Mutating a nanobody against a DUF4258 domain-containing protein

The target was a DUF4258 domain-containing protein from a Candidatus Pacearchaeota archaeon.

Target sequence: MKIILTQHVKEQMEERGISEDEIINTIKYPENTRKIDELYYAQKKTAQGTIEVVYEKQSYIKVITVYPL

Starting nanobody, numbered sequentially along the chain: QVQLVESGGGLVQAGGSLRLSCAASGFTFDDYIMYWYRQAPGKEREWVAAINEPVGYTRYADSVKGRFTISRDNAKNTVYLQMNSLKPEDTAVYYCNVRPFGRRYSGASYWGQGTQVTVSA

Predicted structure:
């Protein structure tokens, strides 16, 4: 499954201290996932705390936003 | 307190146009999506259009692509849905929705009361 990180999301990652690997692992191996309308909200605990990744799923995964919880 | 107030609905002939407005107030979210949804009688509510803030990226459901345009007037804190080439199938109550993102907002959304759009054949 291809995962797309836009430049906007990469800026959010840098600002919020979240790595690409953490995003990928959260999407692939979430501890909690909810679907609300067209969006998936996946959560996973990392070494620095729990993060939430919000993404769309089509033929590829487009990450909308990511933030620490 | 988040407030969303829709306006601009009404009765229009097929092929006609309407512009819906959603006046938003009562929040300071940094990262959010403004949506238009619609619900026809006896059907599930469906997504129509979205604009991501602050970036301004827009998205549309396939059924309305090329006919509807979502936009925002930052000075008025208002989101618009310009609806062109209307079809009877577009008949529904149209709802404005804001979905904020962040540690305090996981899955949260706020809805307006809706505005009726009726498209006659």

All structures and outcomes below were computed, and none was confirmed by experiment.

1. Predicted affinity following R103G turned out lower than for the starting design. The nanobody's Arg103, in CDR3, had rested against target Leu69, and with glycine there the complex could not be modelled reliably. Losing that contact or loosening the loop may have been responsible.

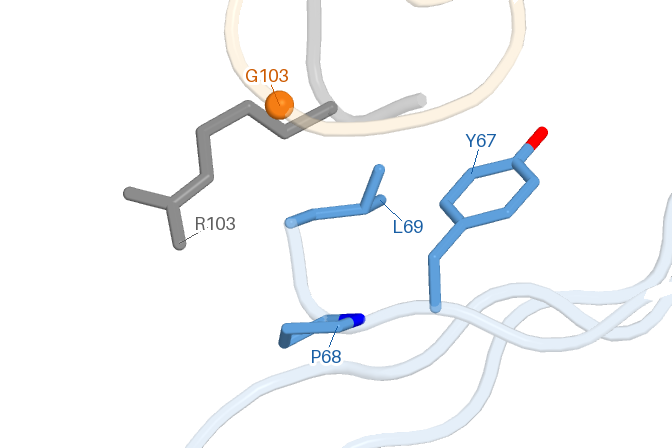
R103G beside target Tyr67, Pro68 and Leu69, with the old side chain in gray, the new one in orange and target residues in blue. Each close-up shows one of several predicted models, with close polar atoms joined by dashes; the text follows the consensus of the predictions, so the two can differ.

2. The F101D mutant was predicted to perform worse than the current lead, still the starting design. Phe101 in CDR3 had nestled among target Leu39, Tyr41, Val54, Ile64, Thr65 and Tyr67, whereas the mutant found no convincing binding mode. A small, charged aspartate was probably a poor match for this largely nonpolar strand surface.

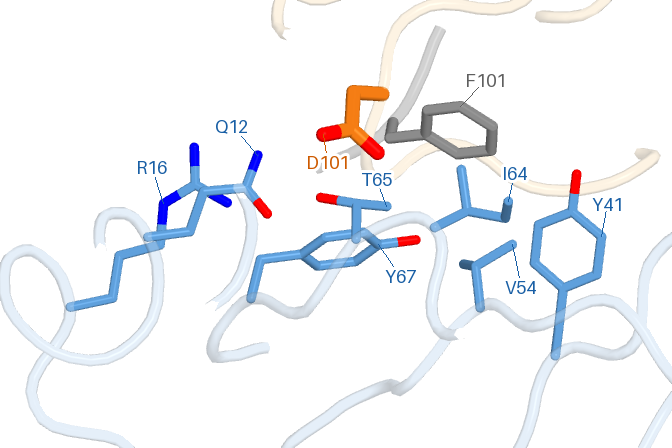
F101D laid onto the earlier pose, with target residues including Tyr41, Val54, Ile64, Thr65 and Tyr67.

3. With G102L, predicted binding went down. Gly102 in CDR3 had only grazed target Tyr67, and the leucine mutant could not be placed with confidence. Glycine allows backbone angles that other residues disfavor, which may have mattered right next to Phe101.

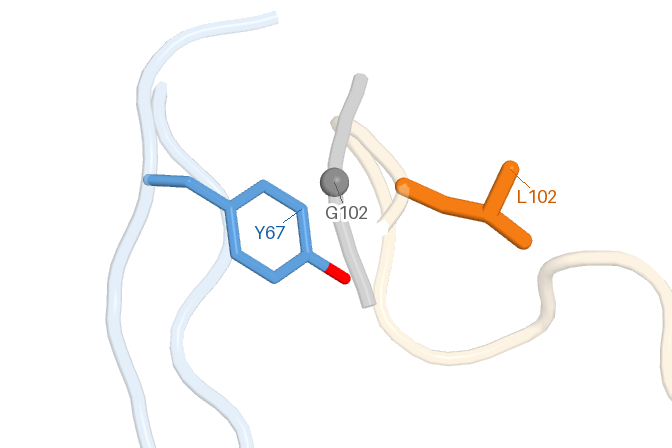
G102L laid onto the earlier pose, beside target Tyr67.

4. The V55L mutant was expected to bind more avidly and became the current lead. Val55 in CDR2 had leaned on His8 in a target helix, and the longer leucine also reached target Thr6. That reach perhaps outweighed the packing lost between Arg59 and target Glu56 and between Phe101 and target Tyr67.

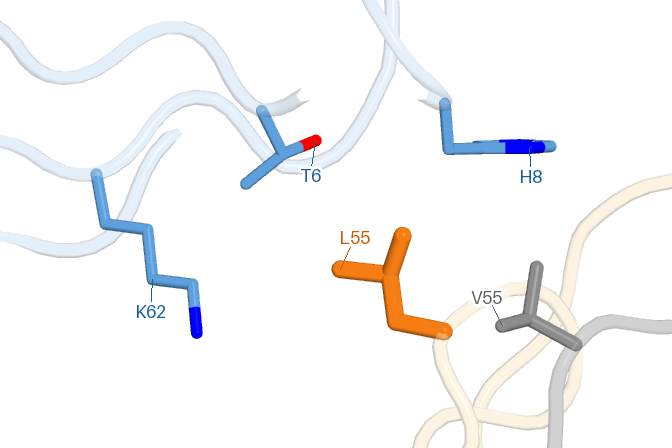
V55L with target Thr6, His8 and Lys62.

5. Predicted affinity following R103G, now combined with Leu55, came out below that of the current lead. Arg103 had still been lying against target Leu69, and removing its side chain again left the binding mode uncertain. Leu55 was kept and Gly103 was not.

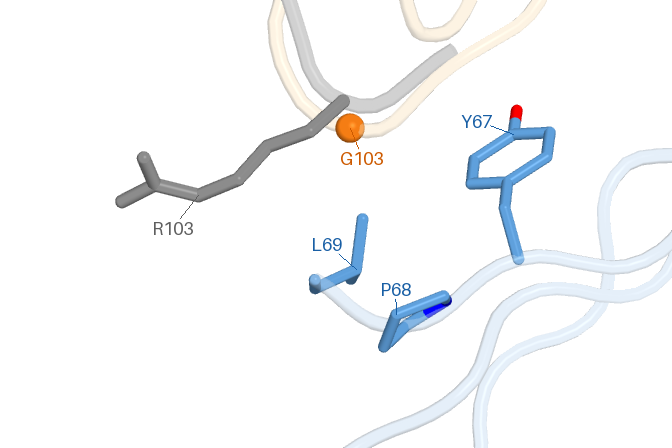
R103G near target Tyr67, Pro68 and Leu69.

6. The Y35N, N52Y, L55V mutant outperformed the current lead in the prediction, and all three mutations were carried forward. In CDR2, Asn52 had hardly reached target Ile64, while Tyr52 packed against it and against His8, also hydrogen bonding to the histidine. The restored Val55 kept leucine's contacts with target Thr6 and His8, and added packing on Lys62 and Ile64 and a backbone hydrogen bond to Lys62.

In CDR1, Tyr35 had brushed target Leu39, and Asn35 brushed Asp37 instead. Framework residues Tyr37 and Trp47 settled against target Asp37, Tyr37 with a hydrogen bond, while Phe101 lost its packing on Leu39. A tighter CDR2 fit was a plausible explanation, but no single mutation could be credited.

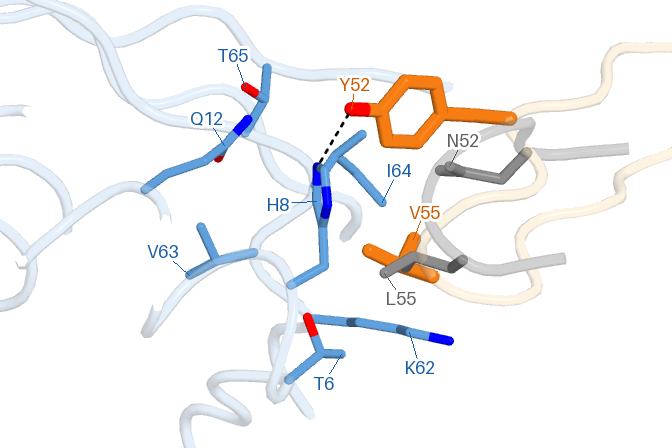
L55V and N52Y with target residues including Thr6, His8, Lys62 and Ile64.

7. With G102S, predicted binding dropped sharply. Where Gly102 had skimmed target Tyr67, serine packed against it and formed a hydrogen bond, but the nanobody shifted. Tyr57 gained a hydrogen bond to target Glu56, and Arg99 to Tyr41 and the Ile36 backbone. Meanwhile, Asp31 lost its bonds to target Gln12 and Thr65, and Tyr37 its packing on Asp37. The new contacts apparently could not replace the old ones.

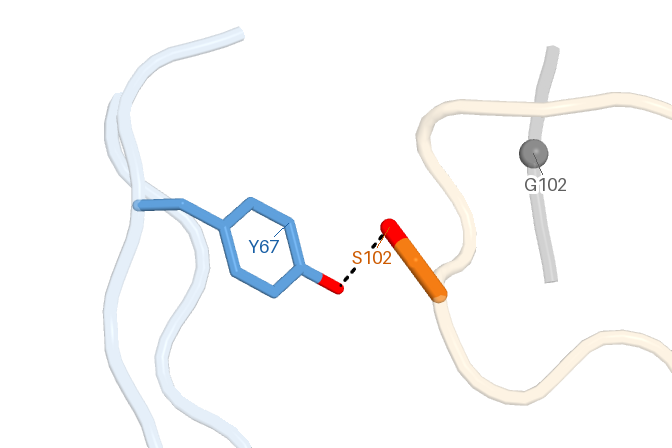
G102S beside target Tyr67, with the old binder laid onto the new pose.

8. The P54D mutant was expected to bind less avidly than the current lead. Pro54 in CDR2 had sat against target His8, whereas aspartate made no lasting contact. Tyr57 and Arg59 gained packing on target Lys62 and Glu56 respectively, but Val55 left Thr6, and Tyr37 and Trp47 stopped packing on Asp37. Proline probably supplied both a nonpolar surface and a stiff loop.

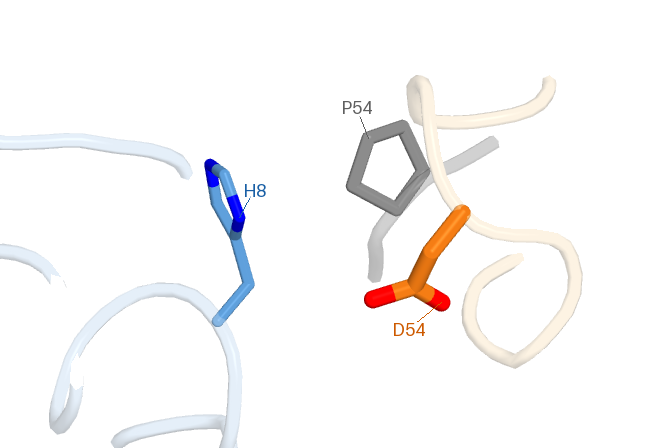
P54D beside target His8.

9. Predicted affinity following V55T turned out far lower. Val55 had engaged target Thr6, His8, Lys62 and Ile64, and threonine retained only His8. Tyr57 moved from target Leu39 and Ile64 to Lys62, and Trp47 left Asp37, although Ile33 gained packing on Leu39 and Arg59 on Glu56. Threonine is shaped much like valine, so replacing a methyl with a hydroxyl at a nonpolar contact was the likely problem.

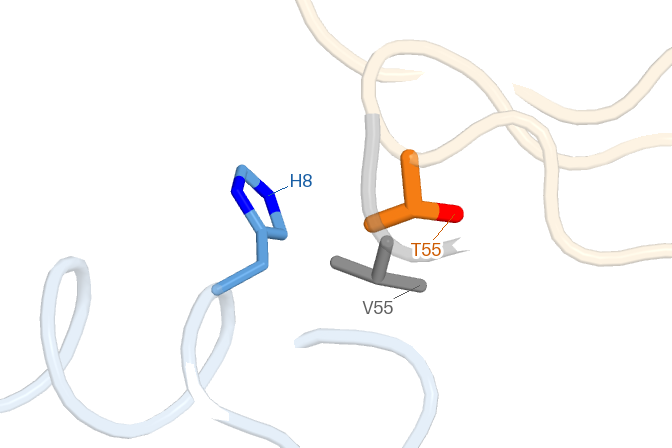
V55T beside target His8, with the old binder laid onto the new pose.

10. The V55F, R59N, R103F mutant was predicted to perform far worse than the current lead, and no dependable pose emerged. It replaced the snug Val55, the Arg103 that lay on target Leu69, and the CDR2 Arg59 that formed a salt bridge with target Glu56. Crowding by Phe55 or loss of the charge pair could have contributed, but the effects could not be separated.

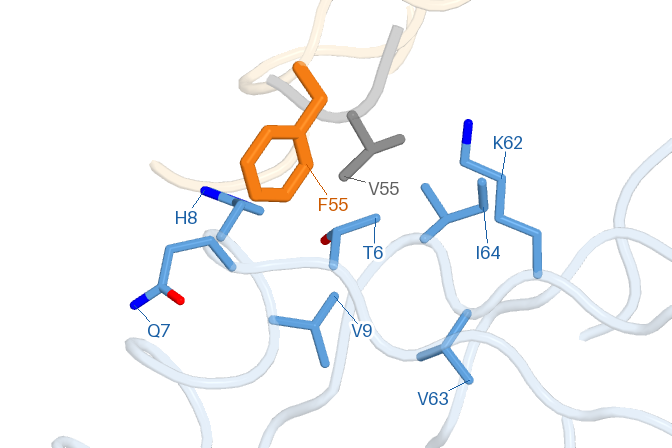
V55F laid onto the earlier pose, with target residues including Thr6, His8, Lys62 and Ile64.

11. With R59E, predicted binding fell steeply. Arg59 had paired with target Glu56, and the glutamate mutant had no trustworthy placement. Reversing the charge presumably turned attraction into repulsion near target Glu56 and Glu38.

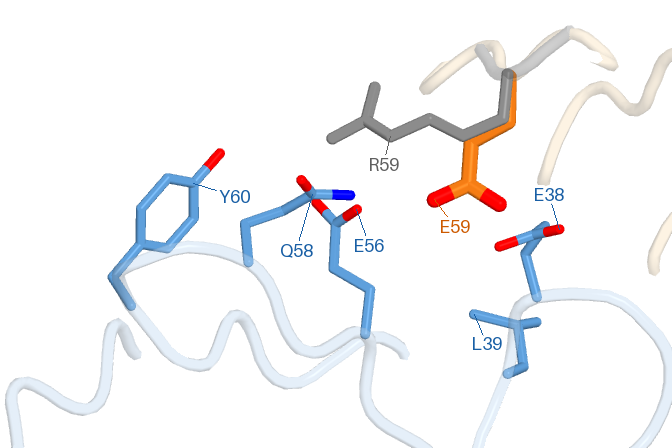
R59E laid onto the earlier pose, with target residues including Glu38, Leu39 and Glu56.

12. The N35Y, F101L, R103L mutant was expected to bind far less avidly than the current lead and gave no reliable pose. Asn35 had lightly touched target Asp37, Phe101 had covered Tyr41, Val54, Thr65 and Tyr67, and Arg103 had met Leu69. Losing the aromatic ring at 101 was one suspect, though either of the other mutations could have mattered.

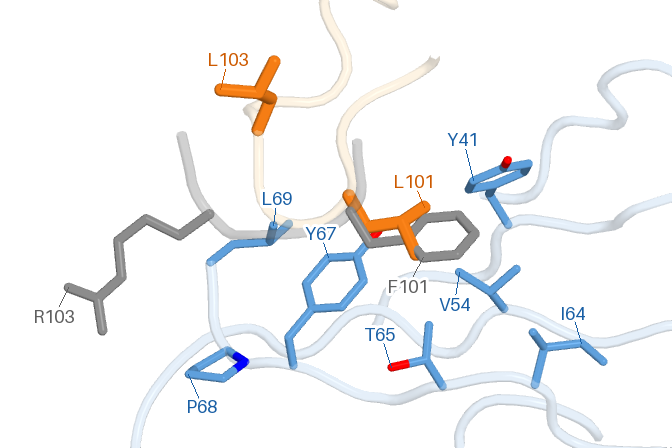
F101L and R103L with target Tyr41, Val54, Ile64, Thr65, Tyr67, Pro68 and Leu69.

13. Predicted affinity following D31T was much lower. Asp31 in CDR1 had hydrogen bonded to target Gln12 and Thr65, linking a helix and a strand, and the mutant's position could not be settled. Threonine's lone hydroxyl probably could not stand in for a carboxylate that accepted bonds from both.

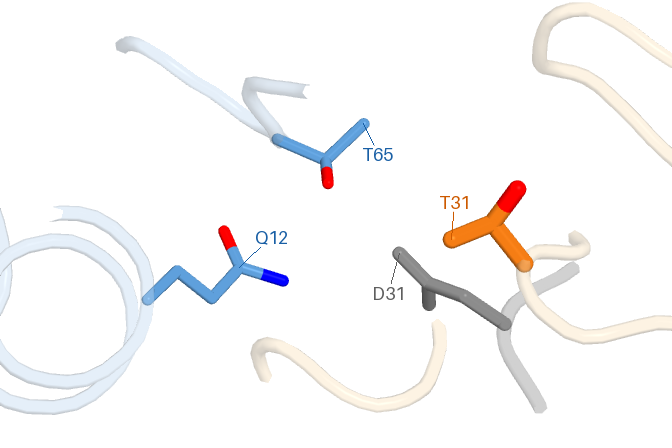
D31T with target Gln12 and Thr65.

14. The R59S, F101L, G107A mutant performed worse than the current lead in the prediction. Ser59 gave up the salt bridge to target Glu56 and merely brushed Glu38. Leu101 held on to target Tyr41 and Thr65 but not Val54 or Tyr67. In CDR3, Ala107 only grazed target Arg34, as glycine had, and framework Tyr37 lost its packing on Asp37. The changes at 59 and 101 looked the likelier causes, though neither was tested alone.

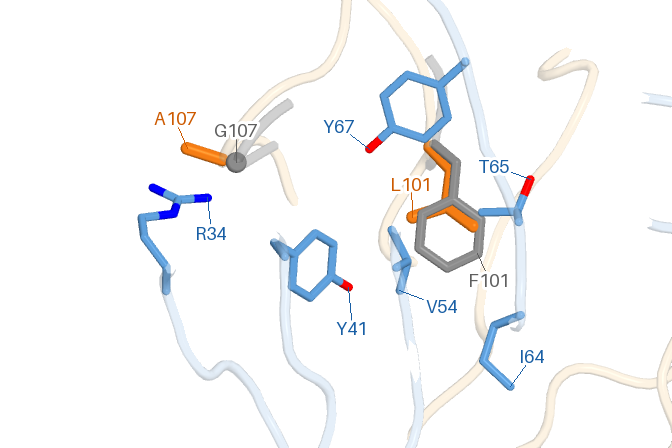
F101L and G107A with target Arg34, Tyr41, Val54, Ile64, Thr65 and Tyr67.

15. With R103G, this time alongside Asn35 and Tyr52, predicted binding went up, and the mutant became the current lead. Arginine's packing on target Leu69 gave way to glancing contacts between glycine and Tyr67, Pro68 and Leu69. These did not explain the gain. Since the same mutation had hurt in mutants 1 and 5, its effect seemed to depend on the rest of the nanobody, with a better-seated CDR2 perhaps making Arg103 dispensable.

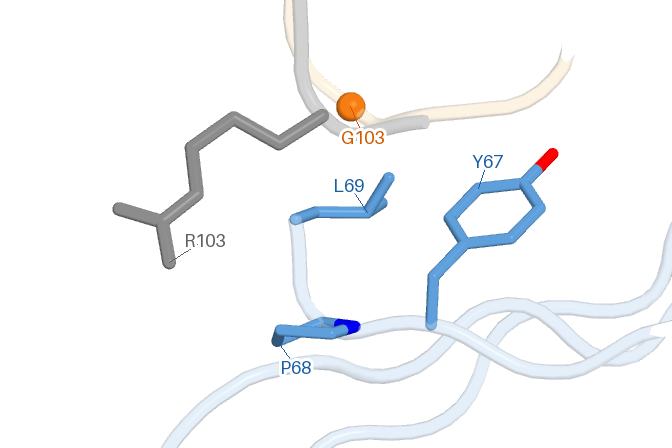
R103G next to target Tyr67, Pro68 and Leu69.

16. The G56A mutant was expected to bind much less avidly than the current lead. Gly56 in CDR2 had just touched target Lys62, and alanine made no consistent contact. Neighboring Val55 lost its packing on target Thr6 and Lys62, along with its backbone hydrogen bond. Tyr57 gained a hydrogen bond to target Glu56 and Phe101 regained Leu39, evidently without compensating. Glycine probably permitted the turn that held Val55 in place.

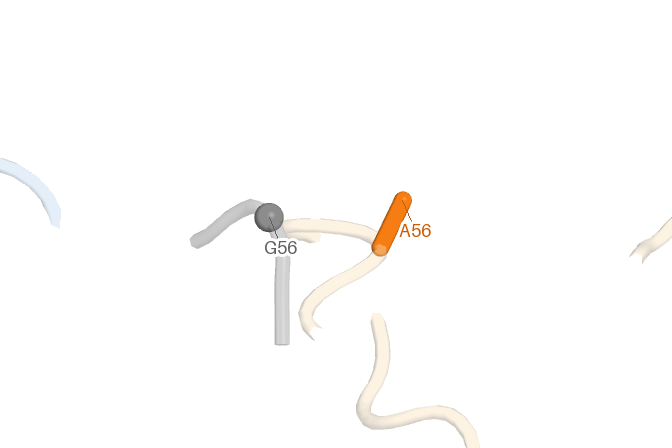
Close-up of G56A, with the old binder laid onto the new pose.

17. Predicted affinity following G102R turned out far lower. Unlike the lightly touching glycine, arginine packed on target Tyr67, but it also brought its positive charge close to target Arg16, and Asp31 lost its hydrogen bond to Gln12. Repulsion may have added to the cost. Because leucine and serine also fared poorly here, the shared cause was more likely the loss of glycine's small size or backbone freedom.

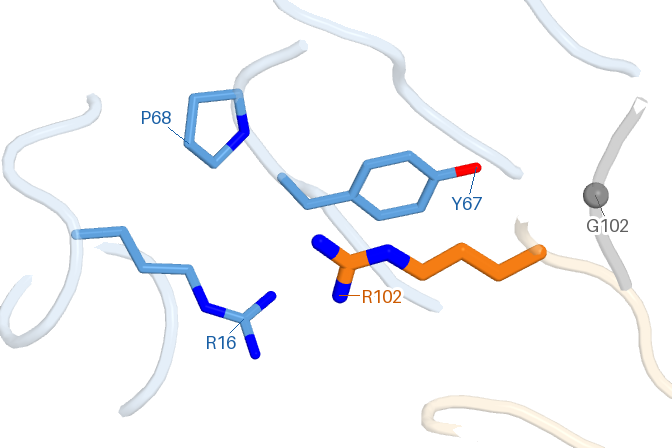
G102R with target Arg16, Tyr67 and Pro68, with the old binder laid onto the new pose.

The best design overall was mutant 15, carrying Y35N, N52Y and R103G, with position 55 back at valine. Its interface was modelled with confidence, and it was predicted to bind far better than the start.

Final sequence: QVQLVESGGGLVQAGGSLRLSCAASGFTFDDYIMNWYRQAPGKEREWVAAIYEPVGYTRYADSVKGRFTISRDNAKNTVYLQMNSLKPEDTAVYYCNVRPFGGRYSGASYWGQGTQVTVSA

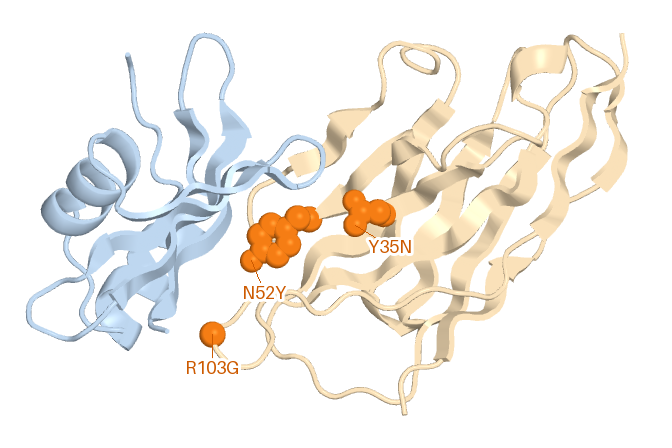
The final complex, with the target in pale blue, the binder in pale orange and the side chains that differ from the start as orange spheres.

For this target, the predictions favored an aromatic ring at binder position 101, covering target Tyr41, Val54, Ile64, Thr65 and Tyr67. In CDR2 they favored Pro54 against target His8 and an aliphatic residue at 55, with valine fitting among Thr6, His8, Lys62 and Ile64 once Tyr52 and Asn35 were present. Tyr52 contacted target His8 and Ile64, while Tyr57 lay on Leu39, Glu56 and Ile64.

Around that core, the preferred polar partners were binder Asp31 for target Gln12 and Thr65, and Arg59 for target Glu56. Target Asp37 was held by a salt bridge from Arg99 and by framework Tyr37 and Trp47, though none of those three was mutated.

The predictions argued against polar replacements at binder positions 54, 55 and 101, a negative charge at 59, threonine at 31, and every side chain tried at Gly56 or Gly102, even those that added contacts. They favored glycine at 103 only with Asn35, Tyr52 and Val55 already in place.